# Shaping an antibody Fv against a GatB/Yqey domain

A methionine sits on a helix rich in lysine and glutamate, an oily spot on a heavily charged surface. It belongs to our target, a GatB/Yqey domain protein from the Microgenomates group. All structures and changes in binding described here are computed, and none has been checked by experiment.

Target sequence: MIAKTLQTKIGEAMKAHDETRTSTLRLLLSAFNYEQINKQHDLTEEEELAVIRREAKKRKEAVEMYKGAGADDRATKEEAELAILQEYLPPEMGEEELAKIIDEAFTQRKSSRIC

Starting Fv: VH: QVQLVQSGAEVKKPGSSVKVSCKASGGTSNNLAISWVRQAPGQGLEWMGWIATIFDYINYAQKFQGRVIITADESSNTAYMELNSLKSEDTAVYYCAKGPEDLTNGRSYYSDEGLDIWGQGTMVTVSS VL: DIVLTQTPLSLPVSLGDQASISCRSSQSLLDKYGDNSLHWYLQKPGQSPKLLIYKASNRYSGVPDRFSGSGSGTDFTLKISRVEAEDLGVYFCSQEKSIHETTFGAGTKLELK

Predicted structure:
């Protein structure tokens, strides 16, 4: 389902000159295409969500390593891509609330969202 | 096919240092994400630390903090592990190892899927 | 610090036996993405360790299907449905809950009776 709408969303991002969103969604589309080839069938909605979670986890881990290395500009780029991918994930109660609050008051927050 | 080739066996005196090299070859990128793991004779595996050049990132196991230095030279695709102030308890085989690289459209990410490629090991003997 | 406890430390078997090895973690290894950061290795005598199972249950490429991994959170199991001579050696579990560090279990020696 998500894969069918993804090309439209890429087109909308291009028209809006949203370069980060355009590139992020193209990478996601590529990840869907690779997974579809590997499984040899169209992805189910559950399989699409698994791909999105995998792509999000890569960015989160990159953010942690870039921050640990003091590379804040690169961490910020990965955070922006992560935020875009998270728009396609179901809300996890508490974790989504905590993640949004962390953007404003990072030092007190757990980095997880509760479903 | 990525291969990790380590420097040869060494015999050291207590109080000295050792530097083991780990050359990566056969990969599709110059990125180095190398873990160092040691094994004393008849004992288990002990993780020492790792370096990920993509992220300019290094981390050490608490036990070795202050005695171990891990570095990399991307131009030669070689990682190094230096252990200082050697004691007889440091007698072990020292391995370098890496996990799978995740490439999507030429972007490299580290993947938490275990250490699938290991060097042949370097025996370091510390004897008085 | 996350501690992995393997049991048994030694497992004598006959060829053809089913074998089961346990790894228990002091903290949950399940993350918010649904992954358990728990891996299994086999080290045969005189060799480097080789990856068998990653993320609790995924067989690494080329690993025979007689090997299976299961478990989630704190309790994990490696099973061998029929032990062959090439399966003898020491089995280690490892964890990467934090991408910043790895720890290993003490190992389980699979050996002939």
């Amino acid at each position: 389902m998500i894969a069918k709408t993804l090309q439209t969303k890429i087109g909308e991002a291009m028209k809006a000159h949203d370069e980060t969103r355009t590139s992020t969604l193209r990478l996601l589309l590529s990840a869907f295409n690779y997974e579809q080839i590997n499984k040899q069938h169209d992805l189910t909605e559950e399989e699409e969500l698994a791909v999105i979670r995998r792509e999000a986890k890569k960015r989160k881990e990159a953010v942690e390593m870039y921050k640990g290395a003091g590379a804040d500009d690169r961490a910020t780029k990965e955070e922006a891509e992560l935020a875009i991918l998270q728009e396609y994930l179901p809300p996890e109660m508490g974790e989504e609330e905590l993640a949004k609050i962390i953007d404003e008051a990072f030092t007190q927050r757990k980095s997880s969202r509760i479903c | 096919q990525v291969q990790l080739v380590q420097s040869g066996a060494e015999v050291k005196k207590p109080g000295s240092s050792v530097k083991v090299s780990c050359k990566a070859s056969g990969g599709t990128s110059n990125n180095l994400a190398i873990s160092w793991v040691r094994q004393a004779p008849g004992q288990g595996l002990e993780w020492m630390g790792w370096i990920a050049t993509i992220f300019d990132y290094i981390n050490y196991a608490q036990k070795f903090q202050g005695r171990v230095i891990i570095t990399a030279d991307e131009s030669s695709n070689t990682a190094y592990m230096e252990l200082n102030s050697l004691k007889s308890e440091d007698t072990a085989v020292y391995y370098c190892a890496k996990g799978p690289e995740d490439l999507t459209n030429g972007r490299s990410y580290y993947s938490d899927e275990g250490l699938d490629i290991w060097g042949q090991g370097t025996m370091v003997t510390v004897s008085s | 610090d996350i501690v992995l406890t393997q049991t048994p430390l030694s497992l004598p078997v006959s060829l053809g036996d089913q074998a089961s090895i346990s790894c228990r973690s002091s903290q949950s290894l399940l993350d918010k993405y649904g992954d358990n950061s728990l891996h299994w290795y086999l080290q045969k005598p005189g060799q480097s360790p080789k990856l068998l199972i990653y993320k609790a249950s995924n067989r690494y490429s080329g690993v025979p299907d007689r090997f299976s991994g299961s478990g989630s959170g704190t309790d994990f199991t490696l099973k061998i449905s029929r032990v062959e001579a090439e399966d003898l050696g020491v089995y280690f579990c490892s964890q990467e809950k934090s991408i910043h560090e790895t720890t290993f279990g003490a190992g389980t020696k699979l050996e002939l009776k």

Residues are numbered sequentially along each chain, not by an antibody scheme. Binder residues carry the label VH or VL. Each trial is compared with the reference, the best design so far.

## Trial 1: VL Y60A

VL Tyr60, in CDR-L2, has no lasting contact with the target. What happens if its ring is removed?

Prediction: The variant is on a par with the reference in silico and is not kept. Alanine makes no contact either, and although VL Ile99 gains target Glu64, the ring seems dispensable.

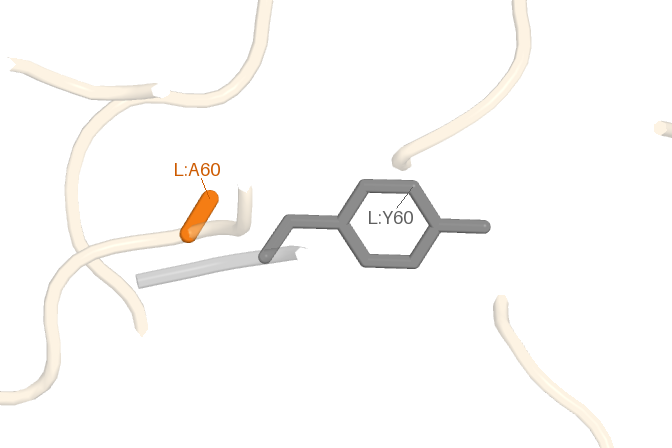
VL Y60A, with no target residue close enough to draw; close-ups show old side chains in gray, new ones in orange and target residues in blue. Throughout, dashed lines are the polar contacts of just the one model drawn; the text counts only contacts that most of the models share.

## Trial 2: VH D102M, VH D112P, VL Y33F

In CDR-H3, VH Asp102 forms a salt bridge with target Lys58, while VH Asp112 lies near the like-charged target Glu61. VL Tyr33, in CDR-L1, rests against target Arg53, Ala56, Lys57 and Lys60. How do three less polar residues fare?

Prediction: Together they are expected to reduce affinity sharply. No reliable pose emerges, so the lost salt bridge, the proline's backbone constraint and the missing hydroxyl all remain suspects.

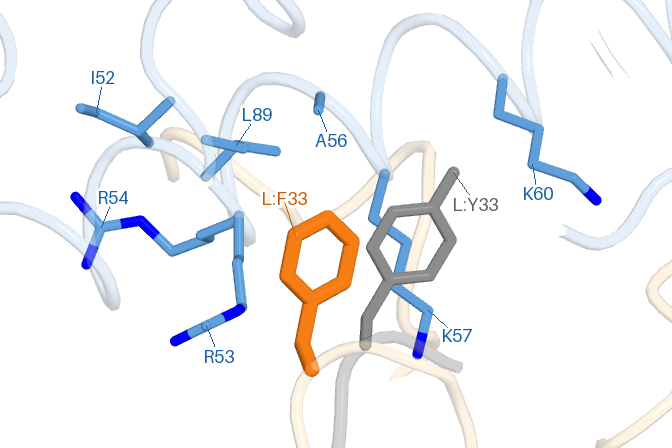
VL Y33F, laid onto the reference pose, near target Arg53, Ala56, Lys57 and Lys60.

## Trial 3: VH F55R, VH N105D, VL I99L

VH Phe55, in CDR-H2, covers target Ala62, Met65 and Tyr66. VH Asn105, in CDR-H3, touches target Leu27 and hydrogen-bonds to Ser30. VL Ile99, in CDR-L3, meets target Glu61 and Met65. What do two new charges and a leucine do?

Prediction: The variant badly underperforms in silico and docks differently. VH Arg55 pairs with target Glu78 and Glu81, VH Asp105 is disengaged, and VL Leu99 meets target Met65, Tyr66 and Ala69. Arginine may suit the hydrophobic patch poorly, though its effect is not isolated.

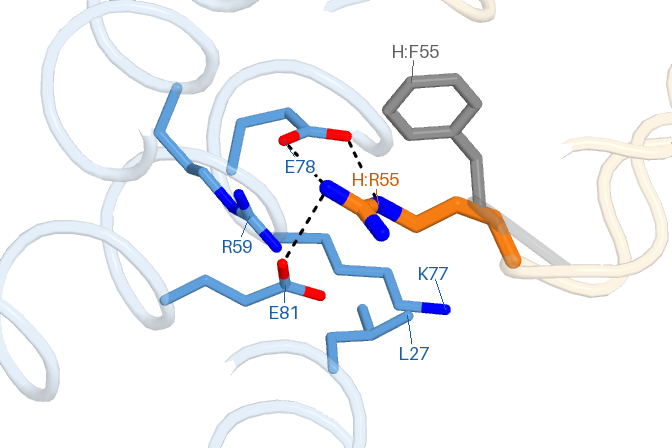
VH F55R, with the old binder laid onto the new pose, near target Arg59, Lys77, Glu78 and Glu81.

## Trial 4: VH Y109E

VH Tyr109, in CDR-H3, lies against target Lys58, Arg59 and Ala62 and hydrogen-bonds to Glu78. Can glutamate stand in?

Prediction: This mutation is expected to reduce affinity. The glutamate finds no steady partner, the pose shifts, and VH Asp102 and Asn105 lose their packing. In this reference, the ring probably helps seat the loop.

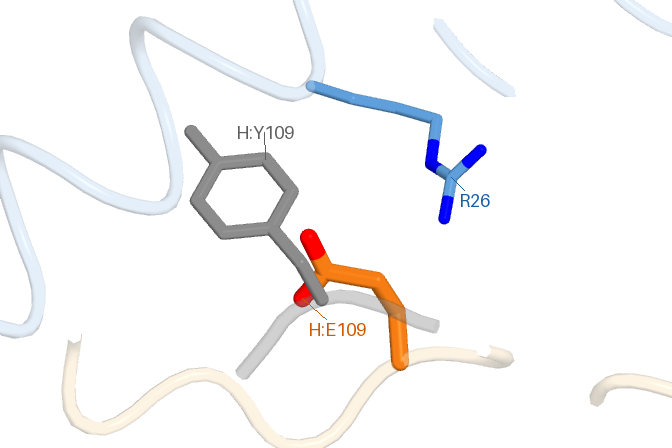
VH Y109E, with the old binder laid onto the new pose, near target Arg26.

## Trial 5: VL D35Y

VL Asp35, in CDR-L1, forms a salt bridge with target Lys57. Is a ring worth more here than a charge?

Prediction: The tyrosine variant underperforms in silico. It leans on target Arg54, which apparently does not repay the lost ion pair.

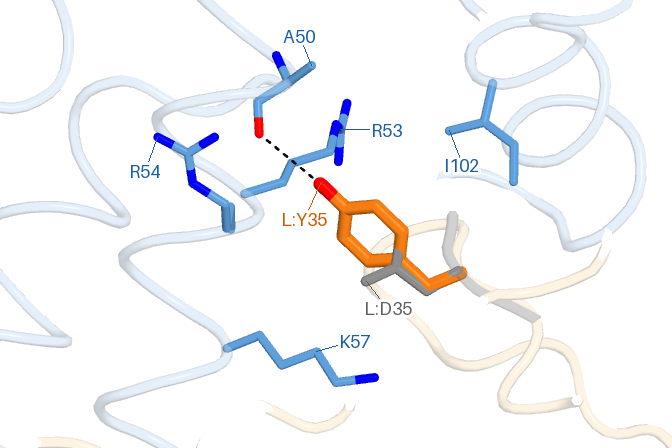
VL D35Y, with the old binder laid onto the new pose, near target Arg53, Arg54 and Lys57.

## Trial 6: VH Y57T

VH Tyr57, in CDR-H2, lies over target Met65 and Gly68. Does its size matter?

Prediction: Threonine is expected to reduce affinity greatly. It only grazes target Met65. Glycine leaves the helix surface open, and a broad ring can probably cover it where a short branched side chain cannot.

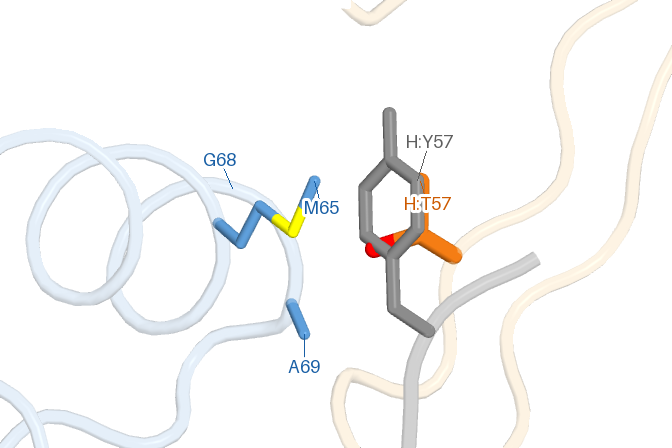
VH Y57T near target Met65, Gly68 and Ala69.

## Trial 7: VH Y57V, VH R107W, VL I99V

VH Tyr57 and VL Ile99 both touch target Met65. VH Arg107, in CDR-H3, forms salt bridges with target Glu78 and Glu81, close to the like-charged Arg59. What if all three become nonpolar side chains of different sizes?

Prediction: The variant underperforms severely in silico, with no trustworthy pose. Shortening VH Tyr57 echoes trial 6, and tryptophan cannot form salt bridges, but the causes cannot be separated.

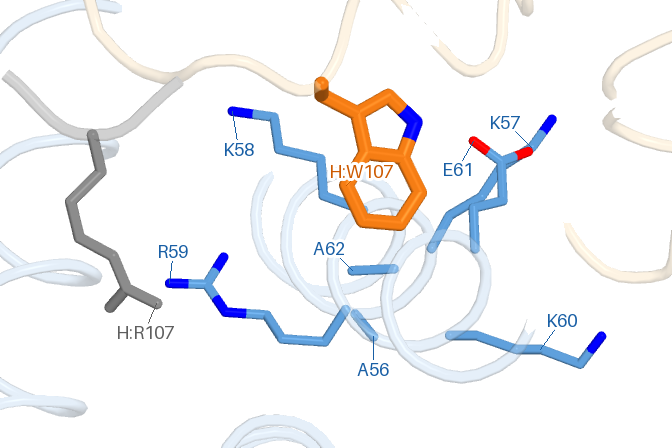
VH R107W, laid onto the reference pose, near target Lys58, Arg59, Glu61 and Ala62.

## Trial 8: VH W50Y, VH Y109E, VL Y33I

VH Trp50, in CDR-H2, contacts target Met65. VH Tyr109 spans target Lys58 to Glu78, and VL Tyr33 lies along target Arg53 to Lys60. Can these aromatics be exchanged together?

Prediction: A large reduction in affinity is expected, and the complex cannot be placed with confidence. VH Y109E alone costs less, suggesting that one or both other mutations add to the loss.

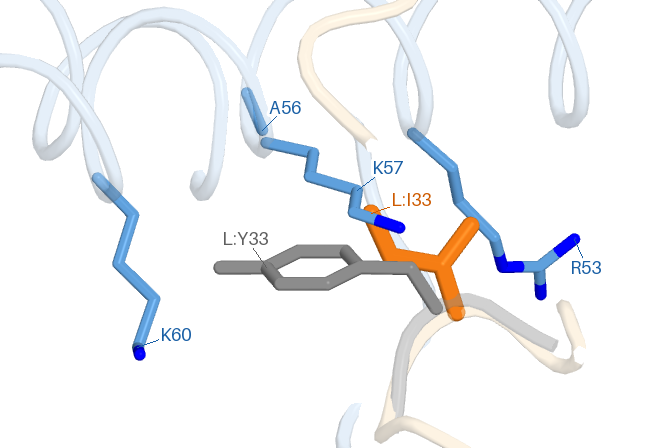
VL Y33I, laid onto the reference pose, near target Arg53, Ala56, Lys57 and Lys60.

## Trial 9: VH D102T, VH Y109T, VL H100K

VH Asp102 and Tyr109 both engage target Lys58, while VL His100, in CDR-L3, touches target Glu64. How do two threonines and a lysine compare?

Prediction: In silico, they underperform the reference. Both threonines merely brush target Lys58, and VL Lys100 makes no lasting contact. Lost packing and the lost salt bridge plausibly share the cost.

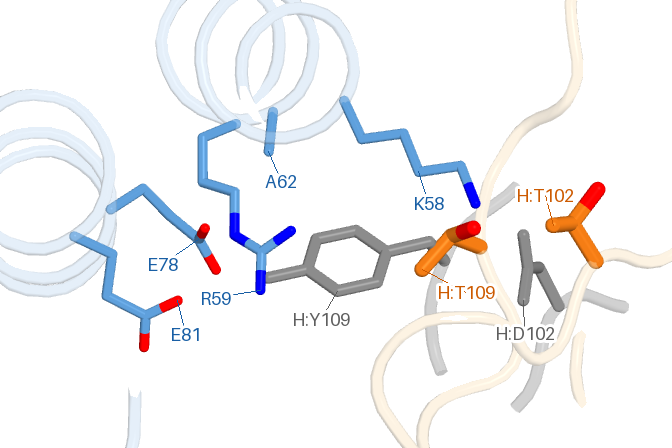
VH Y109T and D102T near target Lys58, Arg59, Ala62 and Glu78.

## Trial 10: VH I54S, VH T104V, VH N105D

VH Ile54, in CDR-H2, grazes target Tyr66 and Arg74. In CDR-H3, VH Thr104 hydrogen-bonds to target Lys58, and VH Asn105 meets target Leu27 and Ser30. What follows from rearranging these polar groups?

Prediction: The set is expected to enhance affinity and becomes the reference. VH Val104 settles against target Leu27, Ala31 and Tyr34, while VH Ser54 skims target Tyr66 and VH Asp105 has no steady partner. The new nonpolar packing is a plausible cause, though it is not tested alone.

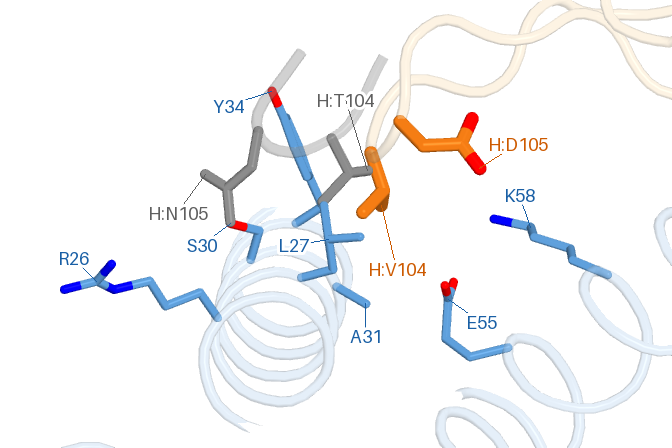
VH T104V and N105D near target Leu27, Ser30, Ala31, Tyr34 and Lys58.

## Trial 11: VH Y109K, VL G34L, VL K97Y

In the new reference, VH Tyr109 touches only target Lys58. VL Gly34, in CDR-L1, and VL Lys97, in CDR-L3, have no steady contacts. What do these three mutations bring?

Prediction: Affinity is expected to stay about the same, so the reference stands. The pose shifts, and of the new residues only VL Leu34 engages, at target Arg53. VH Tyr110 gains target Met65 and VL Ile99 gains target Glu64. These contacts may offset the lost ring, or that ring may matter less here.

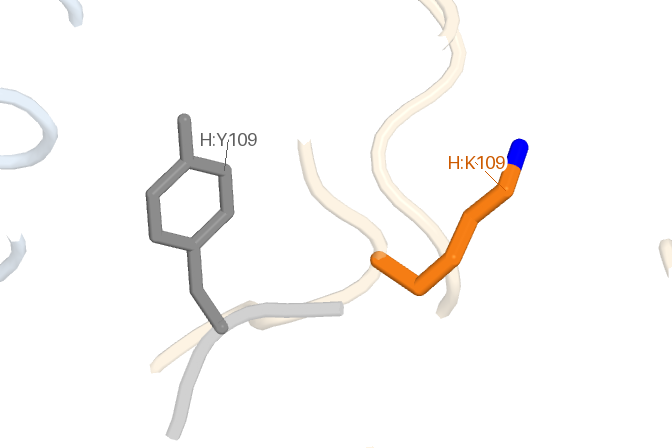
VH Y109K, with the old binder laid onto the new pose and no target residue close enough to draw.

## Trial 12: VH F55Y, VH D112Y, VL N36S

VH Phe55 covers target Ala62, Met65 and Tyr66, and VH Asp112 now pairs with target Lys57. VL Asn36, in CDR-L1, makes no lasting contact. How does a hydroxyl-bearing residue at each position do?

Prediction: This combination underperforms by a wide margin in silico and adopts another pose. VH Tyr55 moves to target Arg54, Lys57 and Lys58 and hydrogen-bonds to Glu61, while the other two are disengaged. Either added polarity at VH 55 or the lost salt bridge could be responsible.

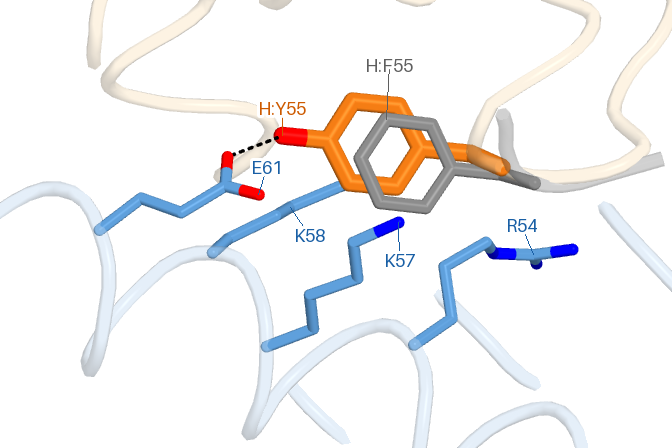
VH F55Y, with the old binder laid onto the new pose, near target Arg54, Lys57, Lys58 and Glu61.

## Trial 13: VL E96R

VL Glu96, in CDR-L3, has no steady partner on the target. Does reversing its charge matter?

Prediction: Arginine outperforms glutamate in silico and enters the reference. The pose shifts, and VL Arg96 forms a salt bridge with target Glu61. Its reach and complementary charge probably explain the gain.

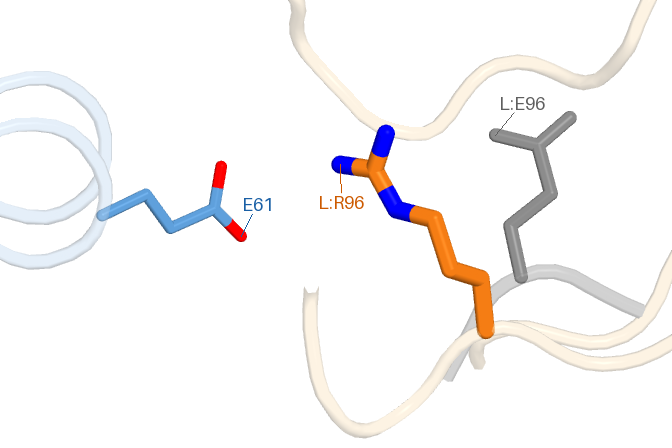
VL E96R beside target Glu61.

## Trial 14: VH F55M, VL I99V, VL E101S

VH Phe55 still covers target Ala62, Met65 and Tyr66. VL Ile99 touches target Glu61, Glu64 and Met65, while nearby VL Glu101 has no steady contact. What comes of slimmer side chains?

Prediction: These mutations are expected to enhance affinity and are carried forward. VH Met55 holds the same patch, VL Val99 keeps target Glu61 and Met65, and VL Ser101 stays free. VH Asp56 gains a salt bridge with target Arg74. Flexible methionine may let the loop settle, but no single mutation can take the credit.

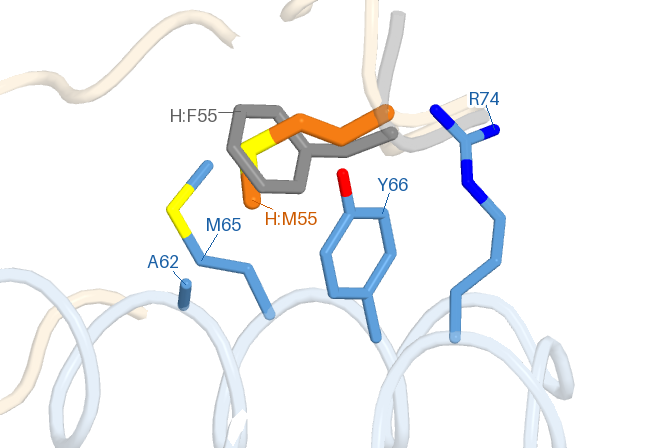
VH F55M near target Ala62, Met65, Tyr66 and Arg74.

## What this target wants from a binder

The best design combines VH I54S, F55M, T104V and N105D with VL E96R, I99V and E101S. It far outperforms the starting Fv in silico, with a confidently modelled interface.

Final Fv: VH: QVQLVQSGAEVKKPGSSVKVSCKASGGTSNNLAISWVRQAPGQGLEWMGWIATSMDYINYAQKFQGRVIITADESSNTAYMELNSLKSEDTAVYYCAKGPEDLVDGRSYYSDEGLDIWGQGTMVTVSS VL: DIVLTQTPLSLPVSLGDQASISCRSSQSLLDKYGDNSLHWYLQKPGQSPKLLIYKASNRYSGVPDRFSGSGSGTDFTLKISRVEAEDLGVYFCSQRKSVHSTTFGAGTKLELK

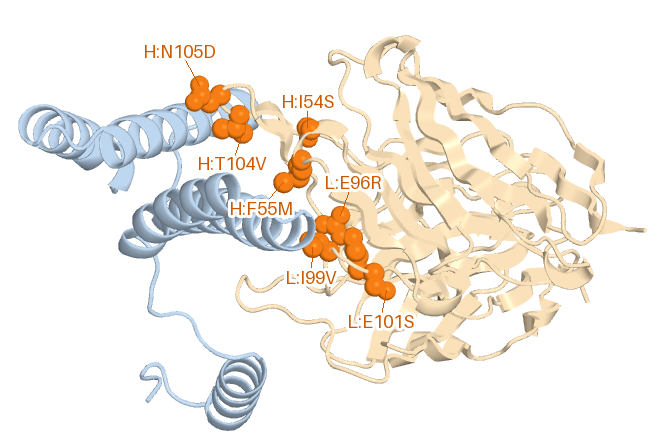
The final complex, with the target pale blue, the binder pale orange and side chains that differ from the start as orange spheres.

The predictions favor a hydrophobic cover for target Met65, built from VH Trp50, a ring at VH 57, a nonpolar residue at VH 55 and an aliphatic one at VL 99. VH Val104 adds packing at target Leu27. VL Tyr33 and VH Tyr109 lie along the stems of basic side chains, though the need for VH Tyr109 depends on context.

Around this core, they favor complementary charges. VL Asp31 and Asp35 face target Lys57, VH Asp102 faces target Lys58, and VH Asp56 faces target Arg74. VL Arg96 meets target Glu61, and VH Arg107 meets target Glu78 and Glu81.

They disfavor shortening VH Tyr57, putting glutamate at VH 109 and trading the VL Asp35 salt bridge for a ring. Polar groups at VH 55 also look risky, although that evidence comes only from combined mutations.